# Tuning a minibinder against a bacterial CoA binding protein

The target was a bacterial CoA binding protein, with this sequence: MTTIAIAFDEAAWIDWTLDRPRRIAVVGLSNREDRDSYKASLYLHESGYEIVPVNPGYSSVMGLKCYPSLHDVPGAVDIVNLFQRPDRVPASVEAAIVLQPKLIWMQLDIVHKQAADQARKAGIGVVMDRCIKIEHQKKLAN

The starting minibinder had this sequence: MSEEKERRREALREIQEILEDEIRAFVDSMRKIVMEEAKEIGANLKQVDLFFSLLEARLLKKLRKVFRALKKQ

The predicted pose of the binder on its target:
């Protein structure tokens, strides 16, 4: 049986992400507070989401244990959020597929159609070129 | 030629990073000022905050488009 429900459109995945707090592994989460990855992750953390930082350069971020890779993340995550340049995305998607999240979310200006197709074939939803923080703000501002 | 193109791309990445940082700082400065005024007059803080997040995202997207084009030369 092929689960074509994974062709679930971006709007539906965005709604799913925002309807309640999720456990999110954030790849490329910077320890610098002025970076997009830090600001977006802090916003979600303060909104009740469970943030799991993933960055080989740090042992902690935002006061949370930071894992060197997705392979090191304990337990299941709902979403893998990527803050990496498009050329790094294929490797991160391959690692994310092993973890089996429901959704891979590539942030603003991060687009990789081939990696997205690979994730979808593995039954994983994809959102590209969107900021989780902005989508959450849109929902609250209504 | 190949080495020259790589040096040019690296310089463009560095310039782009600086400009992105300046955009973030500028938008954050404006956000802080307007949010403080909005709070004093009882305006919708969520709408103001959203506006600045959208402004920042739009400015960064436009900047990145320009630099993608420059890096393709």
């Amino acid at each position: 049986m092929t689960t074509i429900a994974i062709a679930f459109d971006e709007a539906a995945w965005i709604d799913w992400t925002l309807d309640r707090p999720r456990r999110i592994a954030v790849v490329g989460l910077s320890n610098r507070e002025d970076r997009d990855s830090y600001k977006a992750s802090l916003y979600l953390h303060e909104s009740g989401y469970e943030i799991v930082p993933v960055n080989p350069g740090y042992s902690s971020v935002m006061g949370l244990k930071c894992y060197p890779s997705l392979h090191d993340v304990p337990g299941a995550v709902d979403i893998v959020n990527l803050f990496q340049r498009p050329d790094r995305v294929p490797a991160s998607v391959e690692a994310a597929i092993v973890l089996q999240p429901k959704l891979i979310w590539m942030q603003l200006d991060i687009v990789h159609k081939q990696a997205a197709d690979q994730a979808r074939k593995a039954g994983i939803g994809v959102v590209m070129d969107r900021c989780i923080k902005i989508e959450h703000q849109k929902k609250l501002a209504n | 030629m190949s080495e020259e193109k790589e040096r040019r791309r690296e310089a463009l990445r560095e310039i782009q990073e600086i400009l992105e940082d300046e955009i973030r700082a500028f938008v954050d400065s404006m956000r802080k000022i307007v949010m403080e005024e909005a709070k004093e007059i009882g305006a919708n803080l969520k709408q103001v905050d959203l506006f600045f997040s959208l402004l920042e995202a739009r400015l960064l997207k436009k900047l990145r488009k320009v630099f993608r084009a420059l890096k393709k030369q």

All structures and outcomes here were computed rather than measured, with each change judged by how a structure prediction model rated the interface.

## The second helix and the target's Ile134 and Gln137

Round 1 made Q47E+S53D in the binder's second helix, and the variant was predicted to bind far more weakly than the starting design, the initial baseline. Gln47 had rested on the target's Ala141 and hydrogen-bonded to its backbone, while Ser53 had packed against the target's Ile134 and hydrogen-bonded to Gln137. With both positions acidic, the binder could no longer be placed reliably.

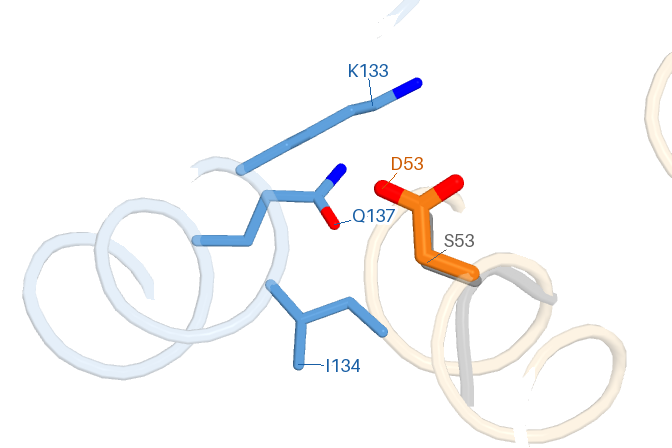
S53D, laid onto the earlier design's pose, with the old side chain in gray, the new one in orange, and the target's Lys133, Ile134 and Gln137 in blue. Each close-up shows one of several predicted models, with close polar atoms joined by dashes; a bond that most other predictions lack is treated as absent in the text.

Round 2 tried S53D alone, and the modelled interaction got much weaker, again with no dependable binding arrangement. This change was therefore enough by itself. Serine is small and neutral and can donate a hydrogen bond. Aspartate is larger and prefers to keep its charge in water, which probably made it a poor neighbour for the target's greasy Ile134.

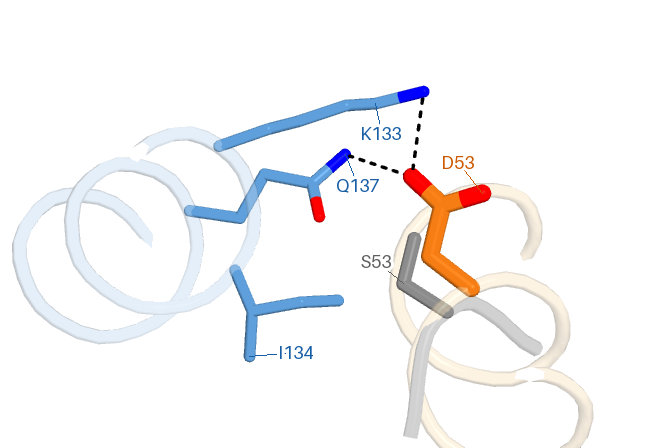
S53D beside the target's Lys133, Ile134 and Gln137.

## Around the target's aspartates

In round 3, L19R+K61R was expected to enhance affinity, and it became the baseline. Position 19, in the binder's first helix, made no lasting contact before or after. In the second helix, Arg61 kept the salt bridges that Lys61 had formed with the target's Asp109 and Asp129. Arginine's broad charged tip may suit neighbouring carboxylates better, but neither change was tested alone.

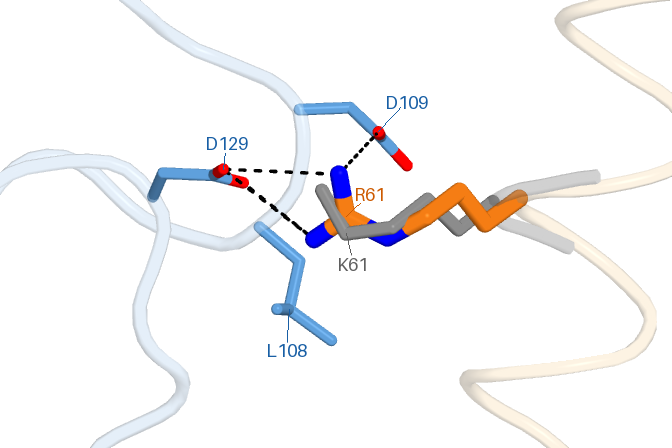
K61R with the target's Leu108, Asp109 and Asp129.

Round 4 paired S53D+E56Q and was predicted to bind much more weakly than the new baseline. The binder's Glu56, in the second helix, had formed a salt bridge with the target's Lys39 while lying near the like-charged Asp36. The variant's placement was too uncertain to show what glutamine did there, and S53D could account for the loss.

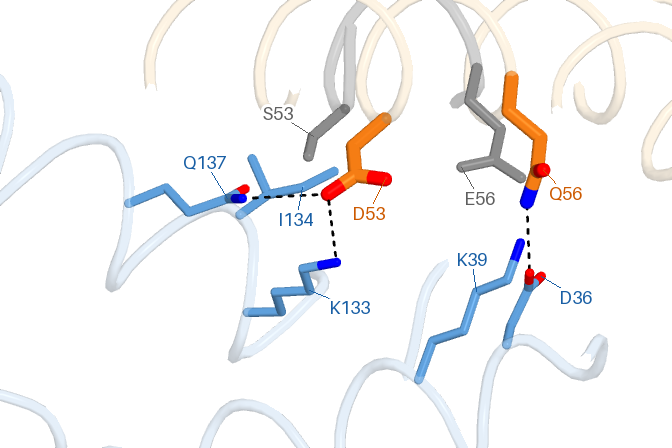
S53D+E56Q with the target's Asp36, Lys39, Lys133, Ile134 and Gln137.

## The binder's loop and second helix

With N44S+S53D in round 5, expected affinity fell sharply. The binder's Asn44 sat in a loop and had no persistent contact with the target. Replacing it did not make up for aspartate at position 53, and no convincing complex emerged.

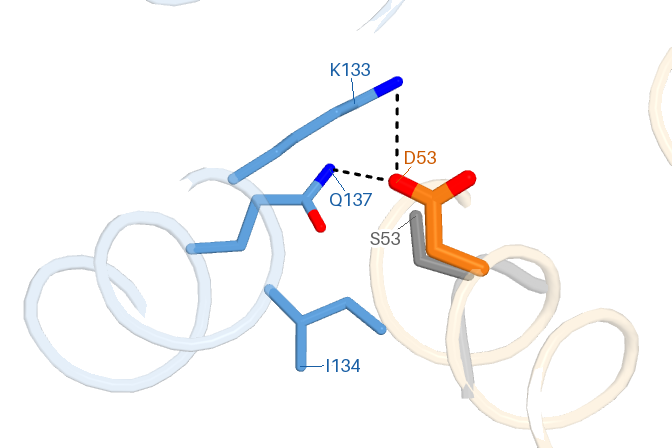
S53D near the target's Lys133, Ile134 and Gln137.

Round 6 combined S53D+K62P, and the modelled interaction was far weaker. The binder's Lys62 had not been a regular part of the interface, but proline tends to disrupt a helix. Any such damage could not be separated from that of S53D, which had already left the binding mode unresolved on its own.

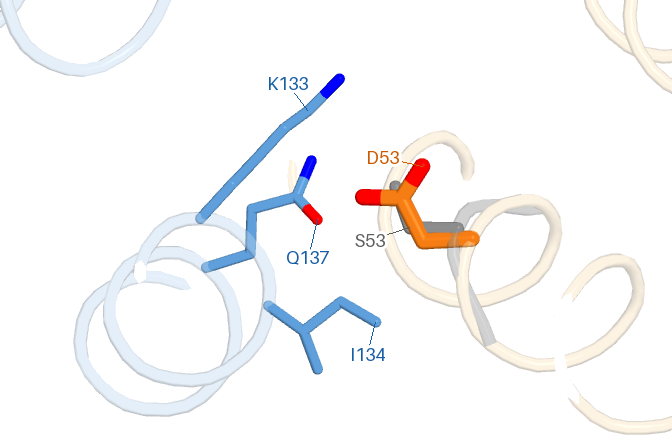
S53D laid onto the earlier design's pose, with the target's Lys133, Ile134 and Gln137.

## Facing the end of the target chain

Round 7 introduced I18R+Q47K, which was predicted to bind far more tightly and was carried forward as the baseline. Position 18, in the binder's first helix, stayed out of regular contact. Gln47 had only grazed the target's Ala141 in the previous baseline, whereas Lys47 packed against it, plausibly using the hydrocarbon stretch of its side chain. That modest difference did not fully explain so large a gain, and I18R may have contributed.

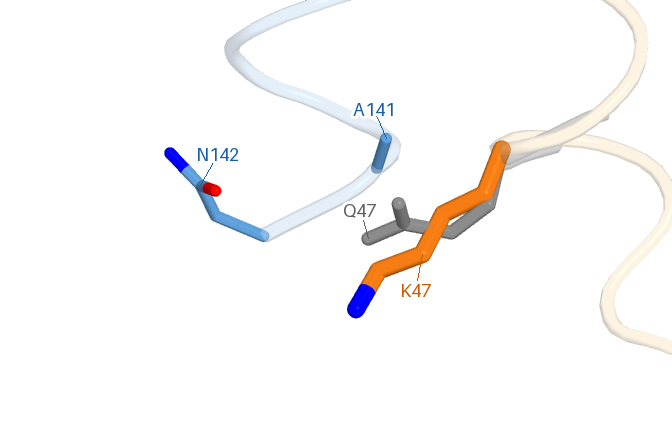
Q47K next to the target's Ala141 and Asn142.

In round 8, L50T+R61A was expected to reduce affinity greatly. The binder's Leu50 had lain against the target's Gln137 and Lys138, and Arg61 had bridged to Asp109 and Asp129. Threonine offers less nonpolar surface and alanine has no charge, so either could explain why the model found no trustworthy fit.

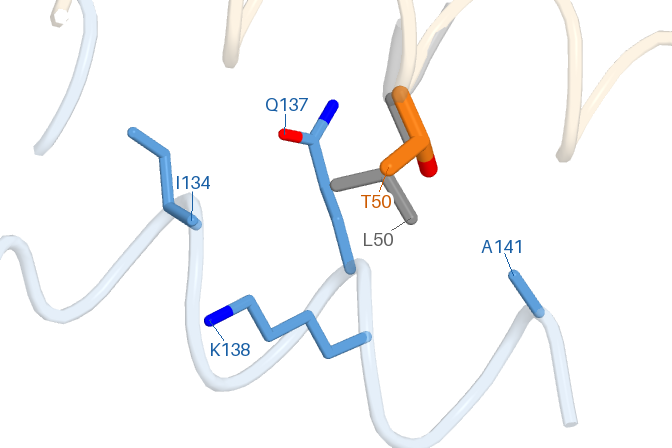
L50T laid onto the earlier design's pose, with the target's Ile134, Gln137, Lys138 and Ala141.

## The target's charged patch around Arg35 and Asp36

Round 9 tested E17Y+R64N, and the modelled interaction got weaker. In the binder's first helix, Glu17 had formed a salt bridge with the target's Arg35, while Tyr17 found no steady partner. In the second, Arg64 had paired with the target's Asp36 and Asp109, but the shorter, neutral Asn64 only brushed Asp109. Both changes removed charge pairing, a likely source of the loss.

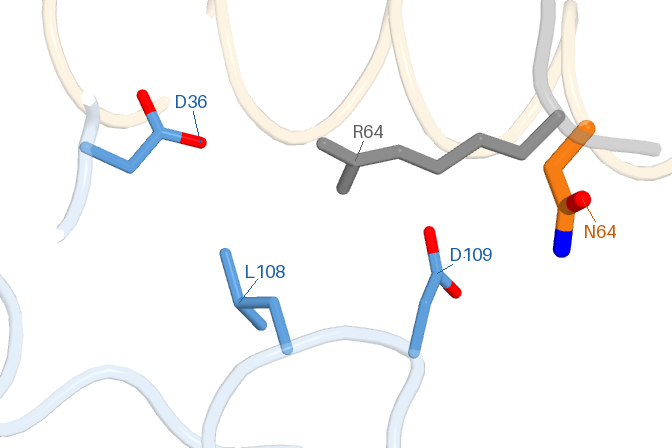
R64N with the target's Asp36, Leu108 and Asp109.

D21E+L54S, in round 10, was predicted to bind much more weakly. The binder's Asp21 had paired with the target's Arg35 while sitting near the like-charged Asp34. The longer Glu21 kept that bridge and reached Arg32 too, which looked favorable. In the second helix, however, Ser54 hardly reached the target's Ile134, where Leu54 had packed, and the binder's Lys47 came off Ala141. Lost packing seemed the likelier cause, though the changes were not separated.

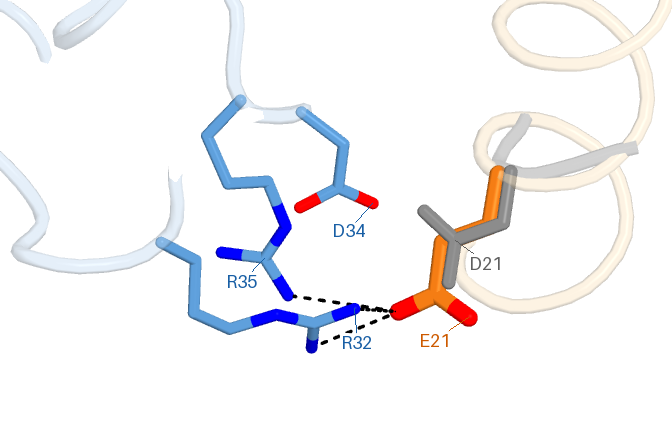
D21E among the target's Arg32, Asp34 and Arg35.

## Along the target's C-terminal helix

For K46Y+R64A in round 11, the prediction was a large drop in affinity. The binder's Tyr46 covered the target's Leu140 and Ala141 as Lys46 had, although neighbouring Lys47 lost its hold on Ala141. Ala64 gave up the salt bridges to the target's Asp36 and Asp109. The binder's Arg68 picked up Asp109, apparently without compensating. Together with round 9, this suggested that position 64 benefits from a long, positive side chain.

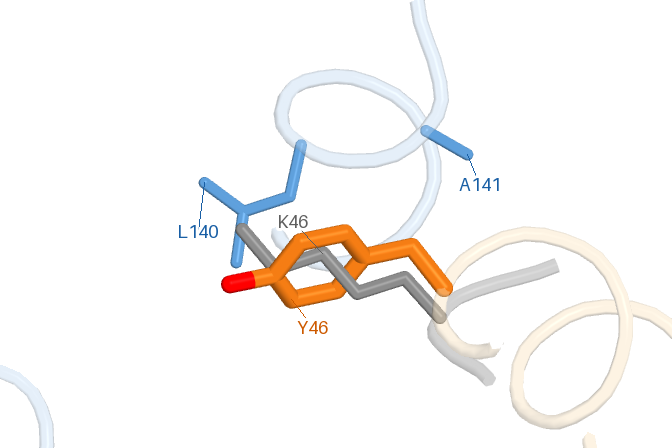
K46Y against the target's Leu140 and Ala141.

Round 12 made D21K+L50V, and the modelled interaction became far weaker. The binder's Val50 still packed against the target's Gln137 and Lys138, but Lys21 lost the bridge to Arg35, as charge reversal would suggest. Other first-helix contacts shifted too: Asp28 lost its bridge to the target's Lys39, and Arg24 now lay near that like-charged lysine. The charge reversal may have displaced the helix, though the smaller valine could also have mattered.

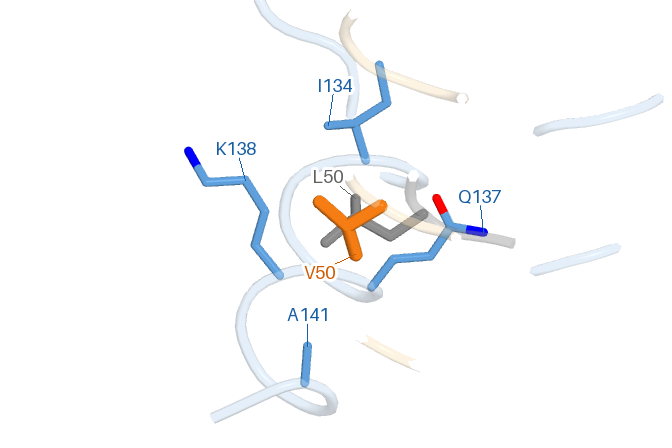
L50V with the target's Ile134, Gln137, Lys138 and Ala141.

In round 13, K46L+L54R was expected to reduce affinity. The binder's Leu46 kept contact with the target's Leu140 but not Ala141, which Lys47 also left. Arg54 traded leucine's packing on the target's Ile134 for contact with Lys138, bringing like charges together. As in round 10, the result fitted a preference for a hydrophobic residue at position 54.

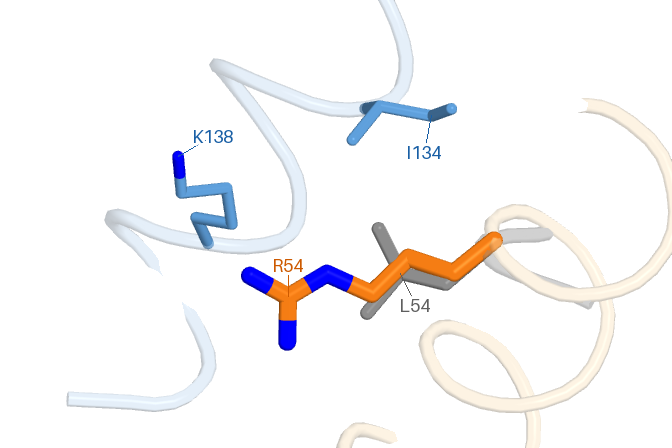
L54R beside the target's Ile134 and Lys138.

K46S+S53K followed in round 14 and was predicted to bind far more weakly, with no credible docking. Serine at binder position 46 offered little to lay against the target's Leu140 and Ala141. Lysine at 53 put a long, charged side chain where a small one had met Ile134 and Gln137. If it shared the blame, the trouble at that site went beyond negative charge.

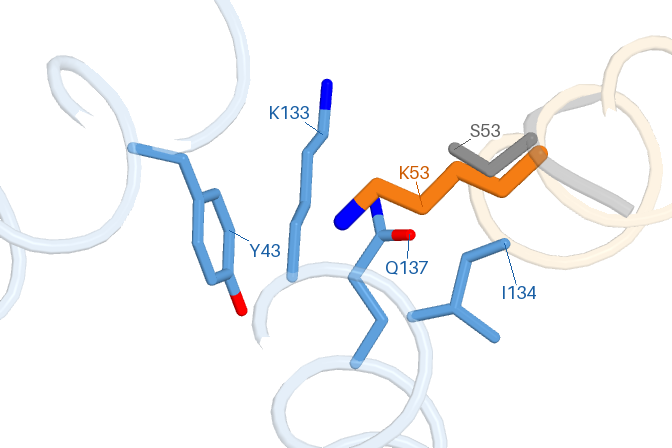
S53K laid onto the earlier design's pose, with the target's Tyr43, Lys133, Ile134 and Gln137.

## Near the target's Asp34, Leu108 and Ile134

Round 15 brought in aromatic rings with D21Y+A57W, and expected affinity went down. The binder's Tyr21 leaned on the target's Asp34 but gave up the salt bridge to Arg35. In the second helix, Ala57 had lightly touched the target's Leu108 and Ile134, whereas Trp57 packed against Leu108. The added packing may not have repaid the lost charge pair, or tryptophan may have been too bulky.

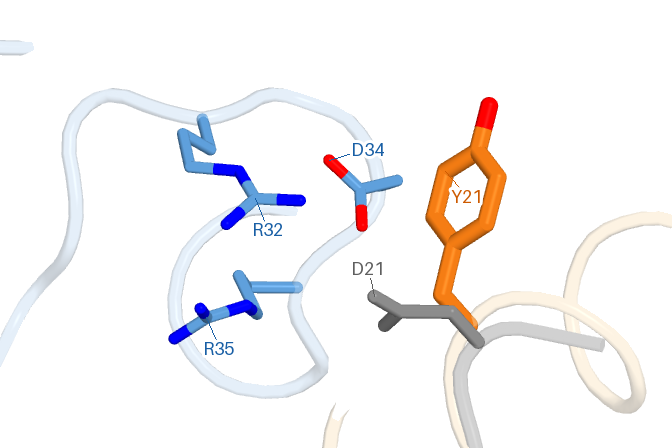
D21Y with the target's Arg32, Asp34 and Arg35.

With K47Q+S53A in round 16, the modelled interaction got much weaker. The first change undid part of round 7, removing the lysine that packed on the target's Ala141. The second removed the hydroxyl available to bond with Gln137. Earlier Gln47 designs with Ser53 had docked clearly and this one did not, hinting that smallness alone was not enough at position 53.

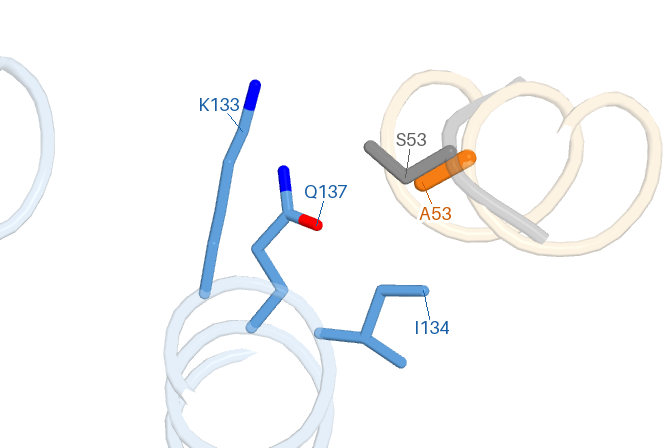
S53A near the target's Lys133, Ile134 and Gln137.

## Across from the target's Asp36 and Asp109

Round 17 tried E56Q alone, which was predicted to bind more tightly and became the baseline. The binder's Glu56 had been attracted to the target's Lys39 but lay close to the like-charged Asp36. Gln56 gave up the salt bridge and hydrogen-bonded to Asp36 instead. Turning a repulsion into a hydrogen bond apparently outweighed that sacrifice, a benefit that S53D had probably masked in round 4.

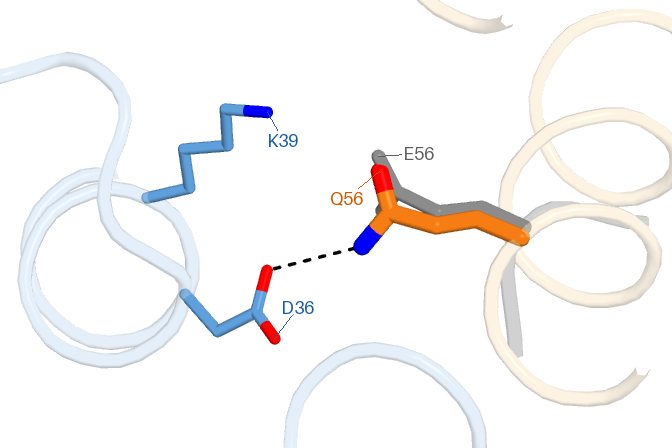
E56Q with the target's Asp36 and Lys39.

Round 18 tested R61W, which was expected to reduce affinity severely. Tryptophan could not reproduce the salt bridges from the binder's Arg61 to the target's Asp109 and Asp129, and the binder no longer settled into a clear position. Lysine and arginine had both appeared here in well-defined complexes, unlike alanine and tryptophan, so positive charge seemed to be the key.

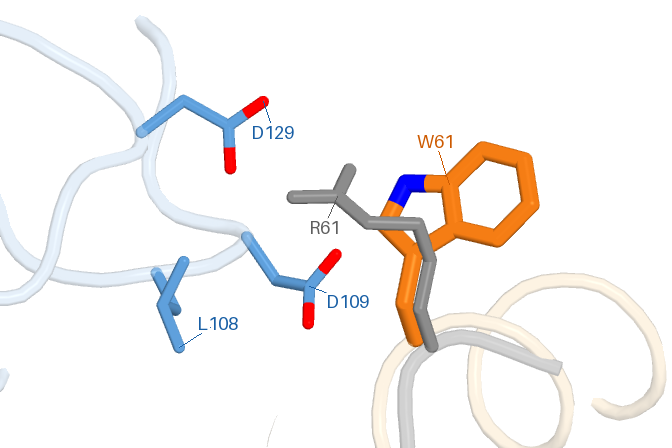
R61W laid onto the earlier design's pose, with the target's Leu108, Asp109 and Asp129.

## What this target wants from a binder

The best design came from round 17 and carried I18R+L19R+Q47K+E56Q+K61R. It had a confidently modelled interface and was predicted to bind far more tightly than the start.

Its sequence was: MSEEKERRREALREIQERREDEIRAFVDSMRKIVMEEAKEIGANLKKVDLFFSLLQARLLRKLRKVFRALKKQ

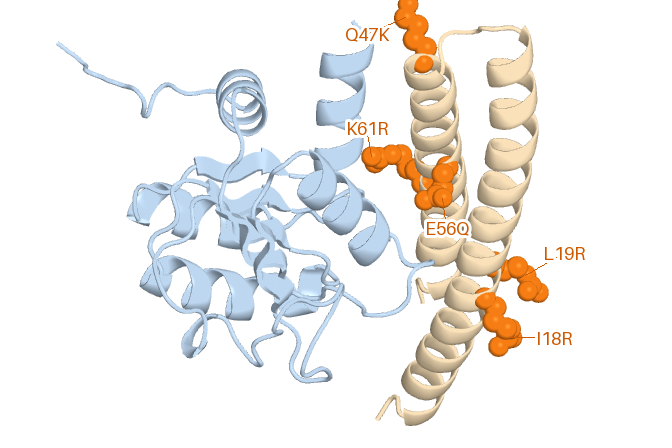
The whole final complex, with the target in pale blue, the binder in pale orange, and side chains that differ from the start as orange spheres.

The predictions favored close packing between the binder's second helix and the target's C-terminal helix. Ser53 supplied a small, neutral hydrogen-bonding side chain at the target's Ile134 and Gln137, with Asp49 also bonding to Gln137. The binder's Leu50 and Leu54 provided nonpolar surface, while Lys46 and Lys47 lay against the target's Leu140 and Ala141.

Elsewhere they favored matched charges: a basic residue at binder position 61 for the target's Asp109 and Asp129, arginine at 64 for Asp109, and an acid at 21 for Arg35. The binder's Arg24 and Asp28 paired with the target's Asp36 and Lys39, but were never varied. At binder position 56, between opposite target charges, neutral glutamine was preferred to glutamate.

The clearest changes to avoid in these predictions were aspartate at binder position 53 and tryptophan at 61. Other replacements of Ser53, smaller residues at 50, polar residues at 54 and loss of the native charge at 21 or 64 also looked unfavorable, though each was tested only alongside another change.